The target was photosystem I assembly protein Ycf3 from Euphyllophyta, possibly a single domain of the full protein. The site addressed by the binder, an antibody Fv, spanned helices and loops that displayed aromatic and aliphatic side chains among polar ones.

Target sequence: MSAQSEGNYAEALQNYYEAMRLEIDPYDRSYILYNIGLIHTSNGEHTKALEYYFRALERNPFLPQAFNNMAVICHYRGEQAIQQGDSEMAEAWFDQAAEYWKQAITLTPGNYIEAQNWLMITRRFE

Starting design: VH: QITLKESGPTLVKPTQTLTLTCTFSGFSLSTFGIMISWIRQPPGKALEWLALIALGDFKFNNPSLKSRLTVTKDTSKNQVVLTMTNMDPVDTATYYCARSEGMGGFNYWGQGTLVTVSS VL: DIQMTQSPSSLSTSVGDRVTITCRASQGISNKLAWYQQKPGKAPKLLIYEASNLQSGVASRFSGSGSGTDFTFTISSLQPEDVATYFCQQLHGSPLTFGQGTKLEIK

Co-folded model of the target and the binder:
């Protein structure tokens, strides 16, 4: 990864941290936290991304995009666990992805068709 | 046919705890996209959203009241229960339970129950 | 919290007139806005969801428009049964919040 790419990432994070420090409205802080999560996702830092999405949702649970992005990360980790032969770990990650997708679908029932199909096929929709 | 109905006390003394039950029929909270909210309206004033509950562990309280509110469900009885502690005369309102489908708005409402808080 | 400011607070007009009520959000809420009608002693009734979609079973004289922060609710030709209080509500962020209402009366 180029130094320029890392510099833009660090600068973007610094700008969001400064905005969060100045922002008092809990709703606006949740949006800032969500965007920090997006930056970490783009940089492949999935543990950090999950942390920031979770903090955003604690302040404002009406962020279906945050639930979906968390589910995608969890699903990816489940696929990695399959490749490593760890079926118990894979099922744990898939169960977590399912819970997050259920929340995203609850908020916006028409938007996450692929997630709904996956929940139905894997029998995780209840 | 989808229905909701609020039940509980109509007169509560200051400092007491209010418990209201929403009994519904024609749907299940185990269904995707269905949420039930508690909403109150003081006489002559705007509606105030209190809390919501949905599938699984999805629930959230209005932050301004969060320490006073508990919302729970009993899916087998088609019931949602609101508990609100430390009642005060300013909490006098009509309390509604209402259903929404996603973030589309509250398309089904109970008839409401007036709760008066006074000595 | 996202504040919803309605205008006017009350309105008195004649049967057959066009009625316009506005609602302004303190920040962008996309199209996540609903309009309700409430008659005395009754629960609110959903009229418009997602800013412009007419709820099933609601008369076609009711409509809504707008996105972002500025929203408009219209009754194209006022009928006697439309005497009520009208509320907007945002569903974009927690807490969900309602406007203060517009009381509509017939002259």

All structures were computed, and every outcome came from a predicted score for the interface, not from measurement. Residues are numbered sequentially along each chain, not by an antibody convention.

In the starting model, the heavy-chain loops lay against target Pro61, Phe62 and Phe67 and the helical stretch from Lys102 to Leu107. The light chain met target Tyr27 and the loop from Asn60 to Phe62. Each design was made from, and compared with, the best one so far, called the baseline.

The first design combined heavy-chain Phe32Tyr and Ala54Thr with light-chain His92Tyr, and scored far below the baseline. Heavy-chain Phe32, in CDR-H1, had rested on a hydrophobic patch of target Ile105, Leu119 and Phe125, while Ala54, in CDR-H2, had grazed target Thr106. Light-chain His92, in CDR-L3, had lain against target Tyr27 and hydrogen-bonded to it. Each edit added a hydroxyl and some bulk, but the variant could not be placed reliably, so the cause remained unclear. None was kept.

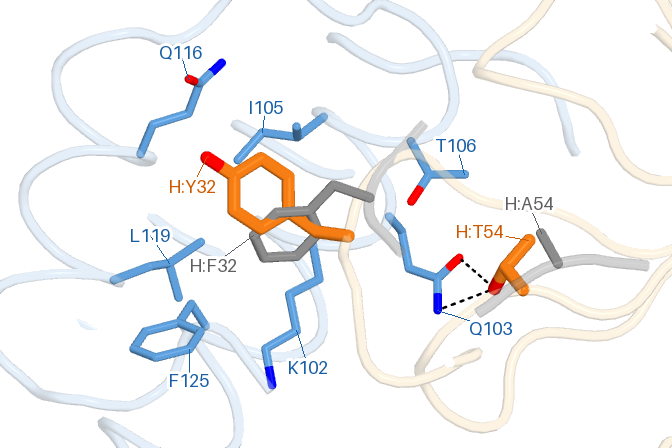
Heavy-chain Phe32Tyr and Ala54Thr, with old side chains in gray, new ones in orange, and target residues including Ile105, Thr106, Leu119 and Phe125 in blue. Dashes in these pictures mark polar contacts in a single prediction; the text follows the consensus of the predictions, so the two can differ.

Heavy-chain Gly33Asn with light-chain Gly93Asn also scored far below the baseline and was dropped. The CDR-H1 glycine had skimmed target Ile105, Thr106 and Pro109, and the CDR-L3 glycine target Tyr27, Asn60 and Phe62. No dependable complex emerged. One or both loops may have needed the small size or backbone freedom of glycine.

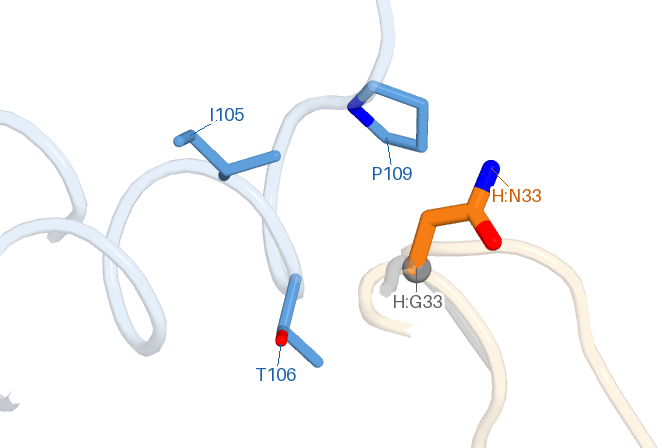
Heavy-chain Gly33Asn beside target Ile105, Thr106 and Pro109.

The single edit heavy-chain Leu55Pro scored far below the baseline. The leucine, in CDR-H2, had leaned on target Lys102, whereas the variant had no well-defined placement. Proline restricts the backbone and reaches less far, so it may have distorted the loop or given up this contact. Leucine was retained.

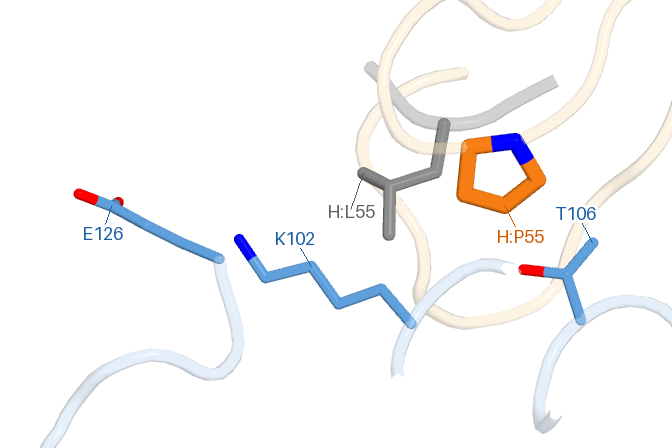
Heavy-chain Leu55Pro, overlaid on the earlier design's pose, near target Lys102, Thr106 and Glu126.

With light-chain Gln27Ile, the design scored about level with the baseline. Both side chains at this CDR-L1 position sat against target Tyr27, suggesting that the contact did not require an amide. Nearby, light-chain His92 lost its packing and hydrogen bond with that tyrosine, while the backbone of light-chain Ser94 gained a hydrogen bond to it. These shifts may have offset each other, and the edit was not adopted.

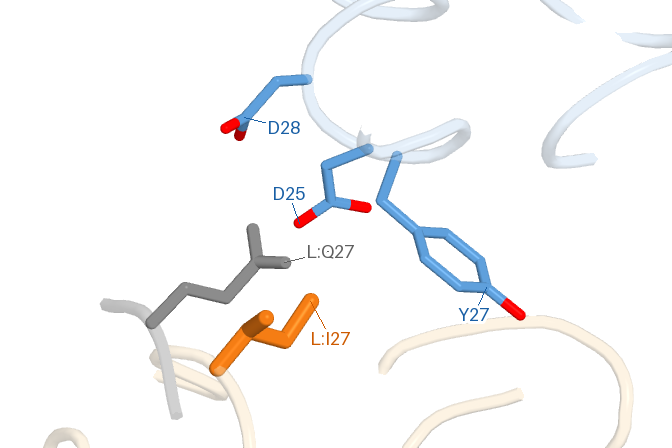
Light-chain Gln27Ile with target Asp25, Tyr27 and Asp28.

A design carrying heavy-chain Leu55Phe and Phe60Val and light-chain His92Val scored above the baseline. Heavy-chain Phe55 kept the contact with target Lys102, offering a broad ring to the lysine's long side chain. Heavy-chain Phe60, in CDR-H2, had met target Pro61; the smaller valine met both Pro61 and Phe62, and heavy-chain framework residue Trp49 now reached target Phe62 too. Light-chain Val92 stayed against target Tyr27, exchanging the histidine's hydrogen bond for a backbone one to target Asn60. A closer fit around this target loop plausibly helped, although no edit could be credited individually. All three entered the baseline.

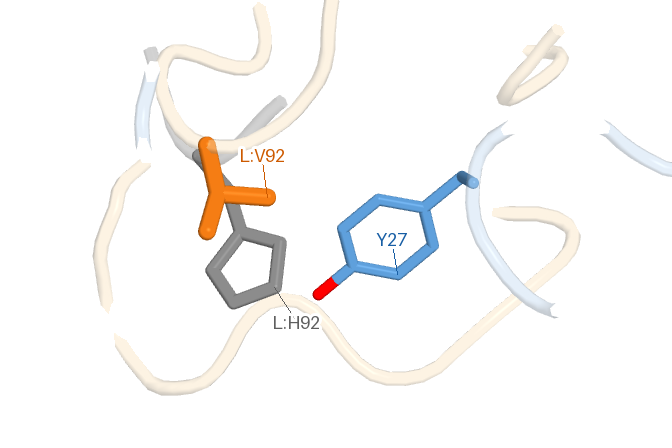
Light-chain His92Val next to target Tyr27.

Heavy-chain Gly33Glu, together with light-chain Val92Arg and Ser94Trp, scored far below the new baseline. Heavy-chain Gly33 had lightly touched target Thr106 and Pro109. Light-chain Val92 had covered target Tyr27, light-chain Ser94 had fitted against target Pro61 and Phe62, and both had made backbone hydrogen bonds to target Asn60. The prediction gave no trustworthy arrangement, perhaps because large or charged side chains did not fit these close approaches. The edits were discarded.

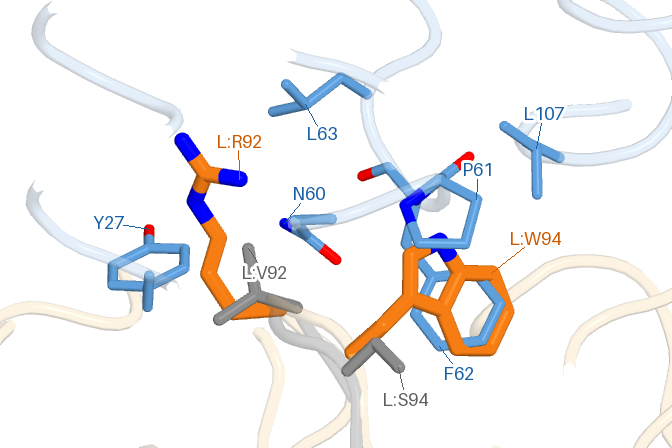
Light-chain Ser94Trp and Val92Arg, overlaid on the earlier design's pose, near target Tyr27, Asn60, Pro61 and Phe62.

Pairing heavy-chain Ala54Thr with light-chain Val92Tyr gave a score below the baseline. Where alanine had only brushed target Thr106, threonine packed against it and hydrogen-bonded to target Gln103. Light-chain Tyr92 kept the backbone bond to target Asn60 but lost valine's packing on Tyr27, and the backbone bond of light-chain Ser94 moved from target Asn60 to Tyr27. Heavy-chain Trp49 and Phe58 also parted from target Phe62 and Leu107, respectively. The lost hydrophobic contacts seemed to outweigh the gains, and neither edit was kept.

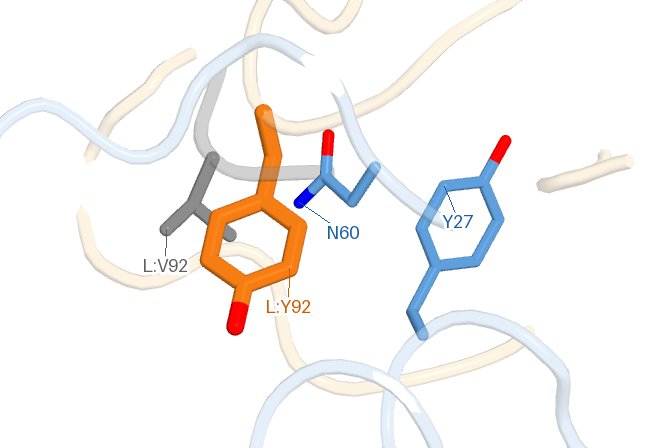
Light-chain Val92Tyr with target Tyr27 and Asn60.

The heavy-chain edits Phe55Leu and Met103Glu scored far below the baseline and were set aside. Phe55 had rested on target Lys102. Met103, in CDR-H3, had contacted target Phe62 and Leu107 and shared a backbone-to-backbone hydrogen bond with the latter. The variant's position on the target was uncertain. Because the starting design had tolerated heavy-chain Leu55, a carboxylate at this hydrophobic patch was the likelier cause, though it was not tested alone.

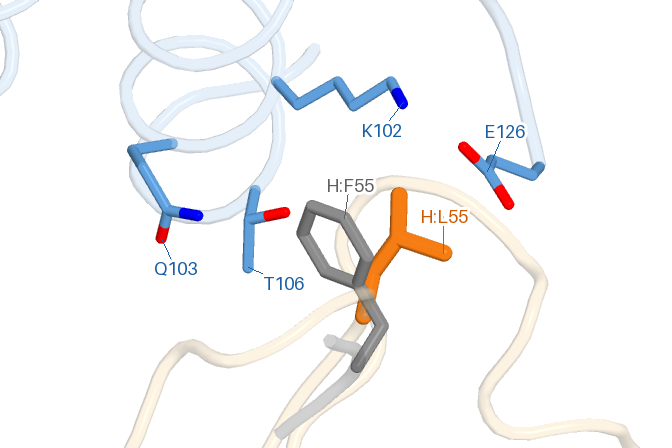
Heavy-chain Phe55Leu near target Lys102, Gln103, Thr106 and Glu126.

Heavy-chain Phe58Leu plus light-chain Val92Tyr scored below the baseline. The phenylalanine, in CDR-H2, had spanned target Phe67, Gln103 and Leu107, of which leucine reached only Leu107. Light-chain Tyr92 again held the backbone bond to target Asn60 without packing on Tyr27. Hydrogen bonds from light-chain Gln27 to target Asp25 and from light-chain Ser94 to target Asn60 also disappeared. Either edit could have contributed, and the baseline stood.

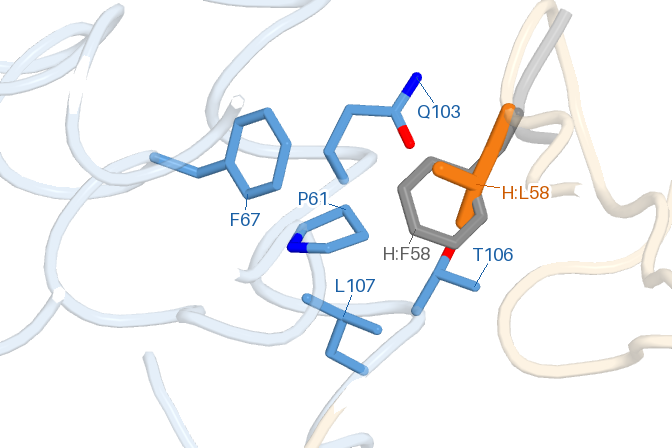
Heavy-chain Phe58Leu among target Phe67, Gln103 and Leu107.

On its own, heavy-chain Phe32Leu scored above the baseline. The phenylalanine had by then been lying against target Lys102 and Phe125; leucine kept both and added Ile105, although heavy-chain Phe58 lost touch with target Gln103. A branched, more flexible side chain may have followed the helix surface better than a flat ring. The edit was carried forward.

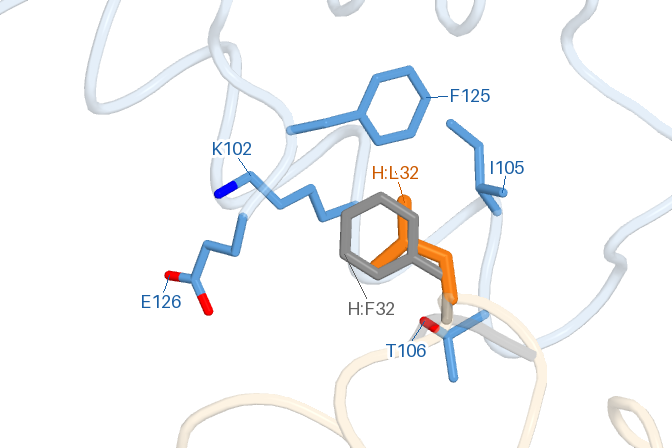
Heavy-chain Phe32Leu with target Lys102, Ile105 and Phe125.

Heavy-chain Phe58Leu, now made alone, scored below the baseline. Leucine preserved the contact with target Leu107 but lost the one with target Phe67. This suggested that the position needed the reach or aromatic packing of phenylalanine, which was retained.

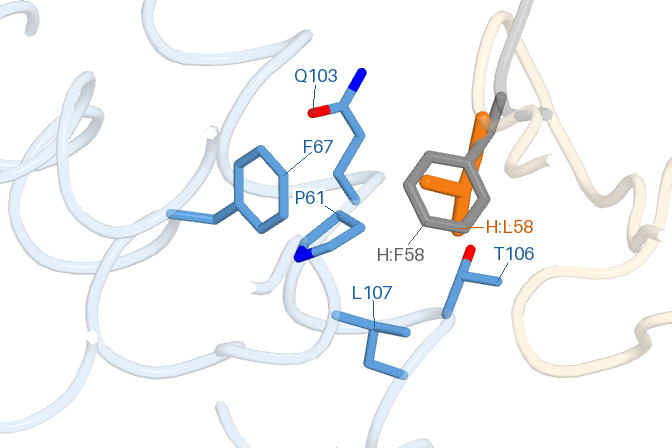
Heavy-chain Phe58Leu beside target Pro61, Phe67 and Leu107.

Together, heavy-chain Met35Leu and Met103Leu scored above the baseline. Met35, in CDR-H1, had packed against target Thr106 and Leu107, whereas leucine merely grazed Thr106. Heavy-chain Leu103 reproduced methionine's contacts with target Phe62 and Leu107, including the backbone hydrogen bond. The contacts did not explain the gain, though leucine has fewer rotatable bonds and may have been easier to hold in place. Both edits joined the baseline.

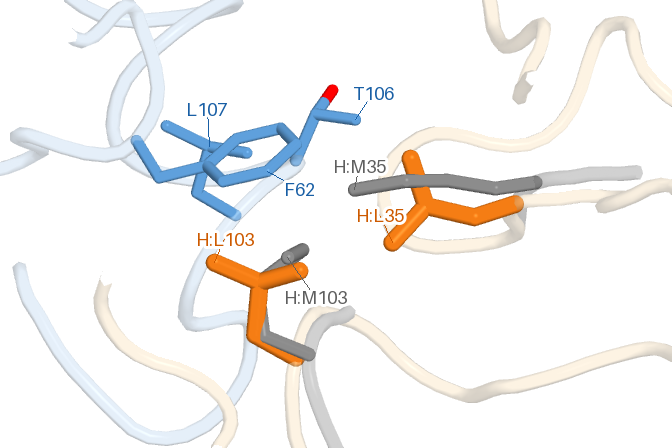
Heavy-chain Met103Leu and Met35Leu with target Phe62, Thr106 and Leu107.

A design with heavy-chain Gly102Phe and light-chain Gly93Ser scored far below the baseline. The CDR-H3 glycine had passed close to target Thr106, Leu107 and Pro109, and the CDR-L3 glycine close to target Tyr27, Asn60 and Phe62. The variant could not be positioned with confidence, possibly because an added side chain crowded the interface or reshaped a loop. Both glycines stayed.

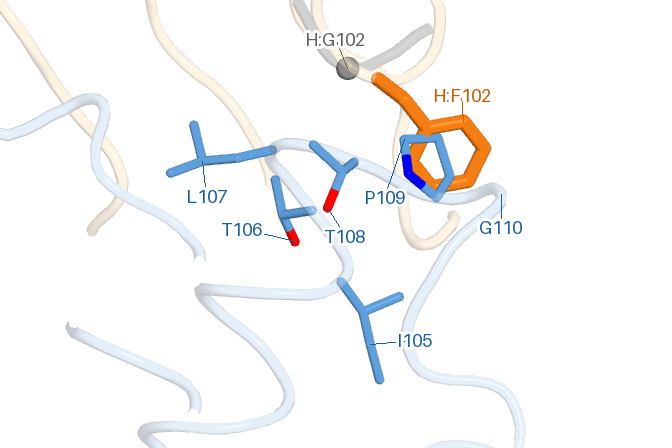
Heavy-chain Gly102Phe, overlaid on the earlier design's pose, near target Thr106, Leu107 and Pro109.

Light-chain Leu96Phe scored far below the baseline and was not adopted. Both residues at this CDR-L3 position contacted target Phe62. The variant even gained a backbone hydrogen bond from heavy-chain Gly33 to target Thr106, and packing of heavy-chain Phe58 against target Pro61 and Phe62. These contacts did not account for the drop, although the larger ring may have strained the fit.

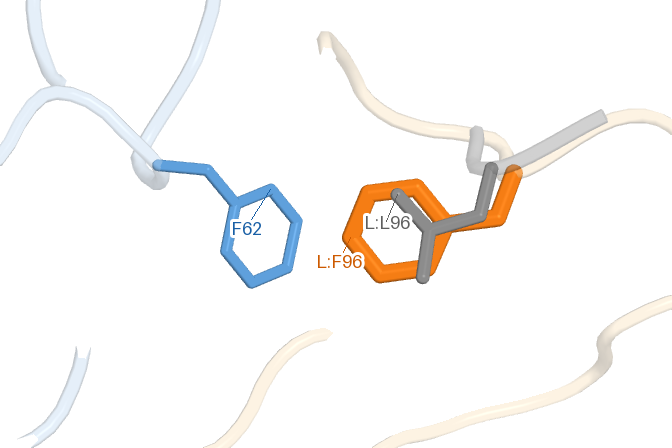
Light-chain Leu96Phe next to target Phe62.

The best design overall carried heavy-chain Phe32Leu, Met35Leu, Leu55Phe, Phe60Val and Met103Leu, and light-chain His92Val. It scored far above the starting design, and its interface was predicted with moderate confidence.

Final design: VH: QITLKESGPTLVKPTQTLTLTCTFSGFSLSTLGILISWIRQPPGKALEWLALIAFGDFKVNNPSLKSRLTVTKDTSKNQVVLTMTNMDPVDTATYYCARSEGLGGFNYWGQGTLVTVSS VL: DIQMTQSPSSLSTSVGDRVTITCRASQGISNKLAWYQQKPGKAPKLLIYEASNLQSGVASRFSGSGSGTDFTFTISSLQPEDVATYFCQQLVGSPLTFGQGTKLEIK

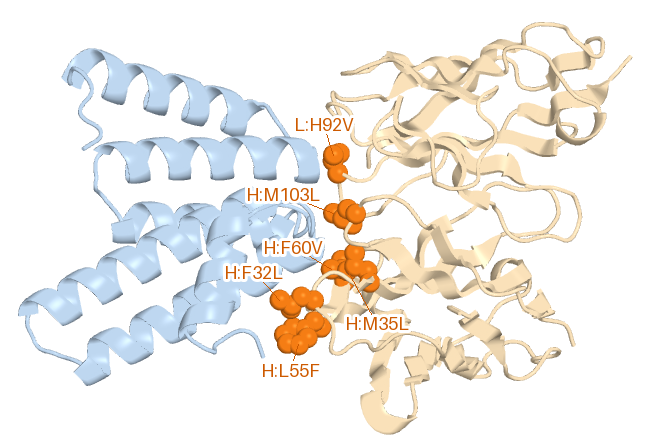
The whole final complex, with the target in pale blue, the binder in pale orange, and side chains that differ from the start as orange spheres.

Overall, the predictions favored closely sized hydrophobic side chains around target Phe62, which was met by heavy-chain Trp49, Leu52, Val60 and Leu103 and by light-chain Leu96, alongside the small light-chain Ser94. They favored phenylalanine at heavy-chain 58 to reach target Phe67, and leucine at heavy-chain 32 against target Lys102 and Ile105. Heavy-chain Phe55 on target Lys102 and light-chain Val92 on target Tyr27 were supported only within groups of edits, as were heavy-chain Leu35, Val60 and Leu103. Backbone hydrogen bonds from heavy-chain 103 to target Leu107, and from light-chain 92 and 94 to target Asn60, accompanied this packing.

The clearest things to avoid were proline at heavy-chain 55, phenylalanine at light-chain 96 and, less severely, leucine at heavy-chain 58. Combined edits also argued, less directly, against replacing the glycines at heavy-chain 33 and 102 or light-chain 93, placing glutamate at heavy-chain 103, or putting large side chains at light-chain 92 and 94.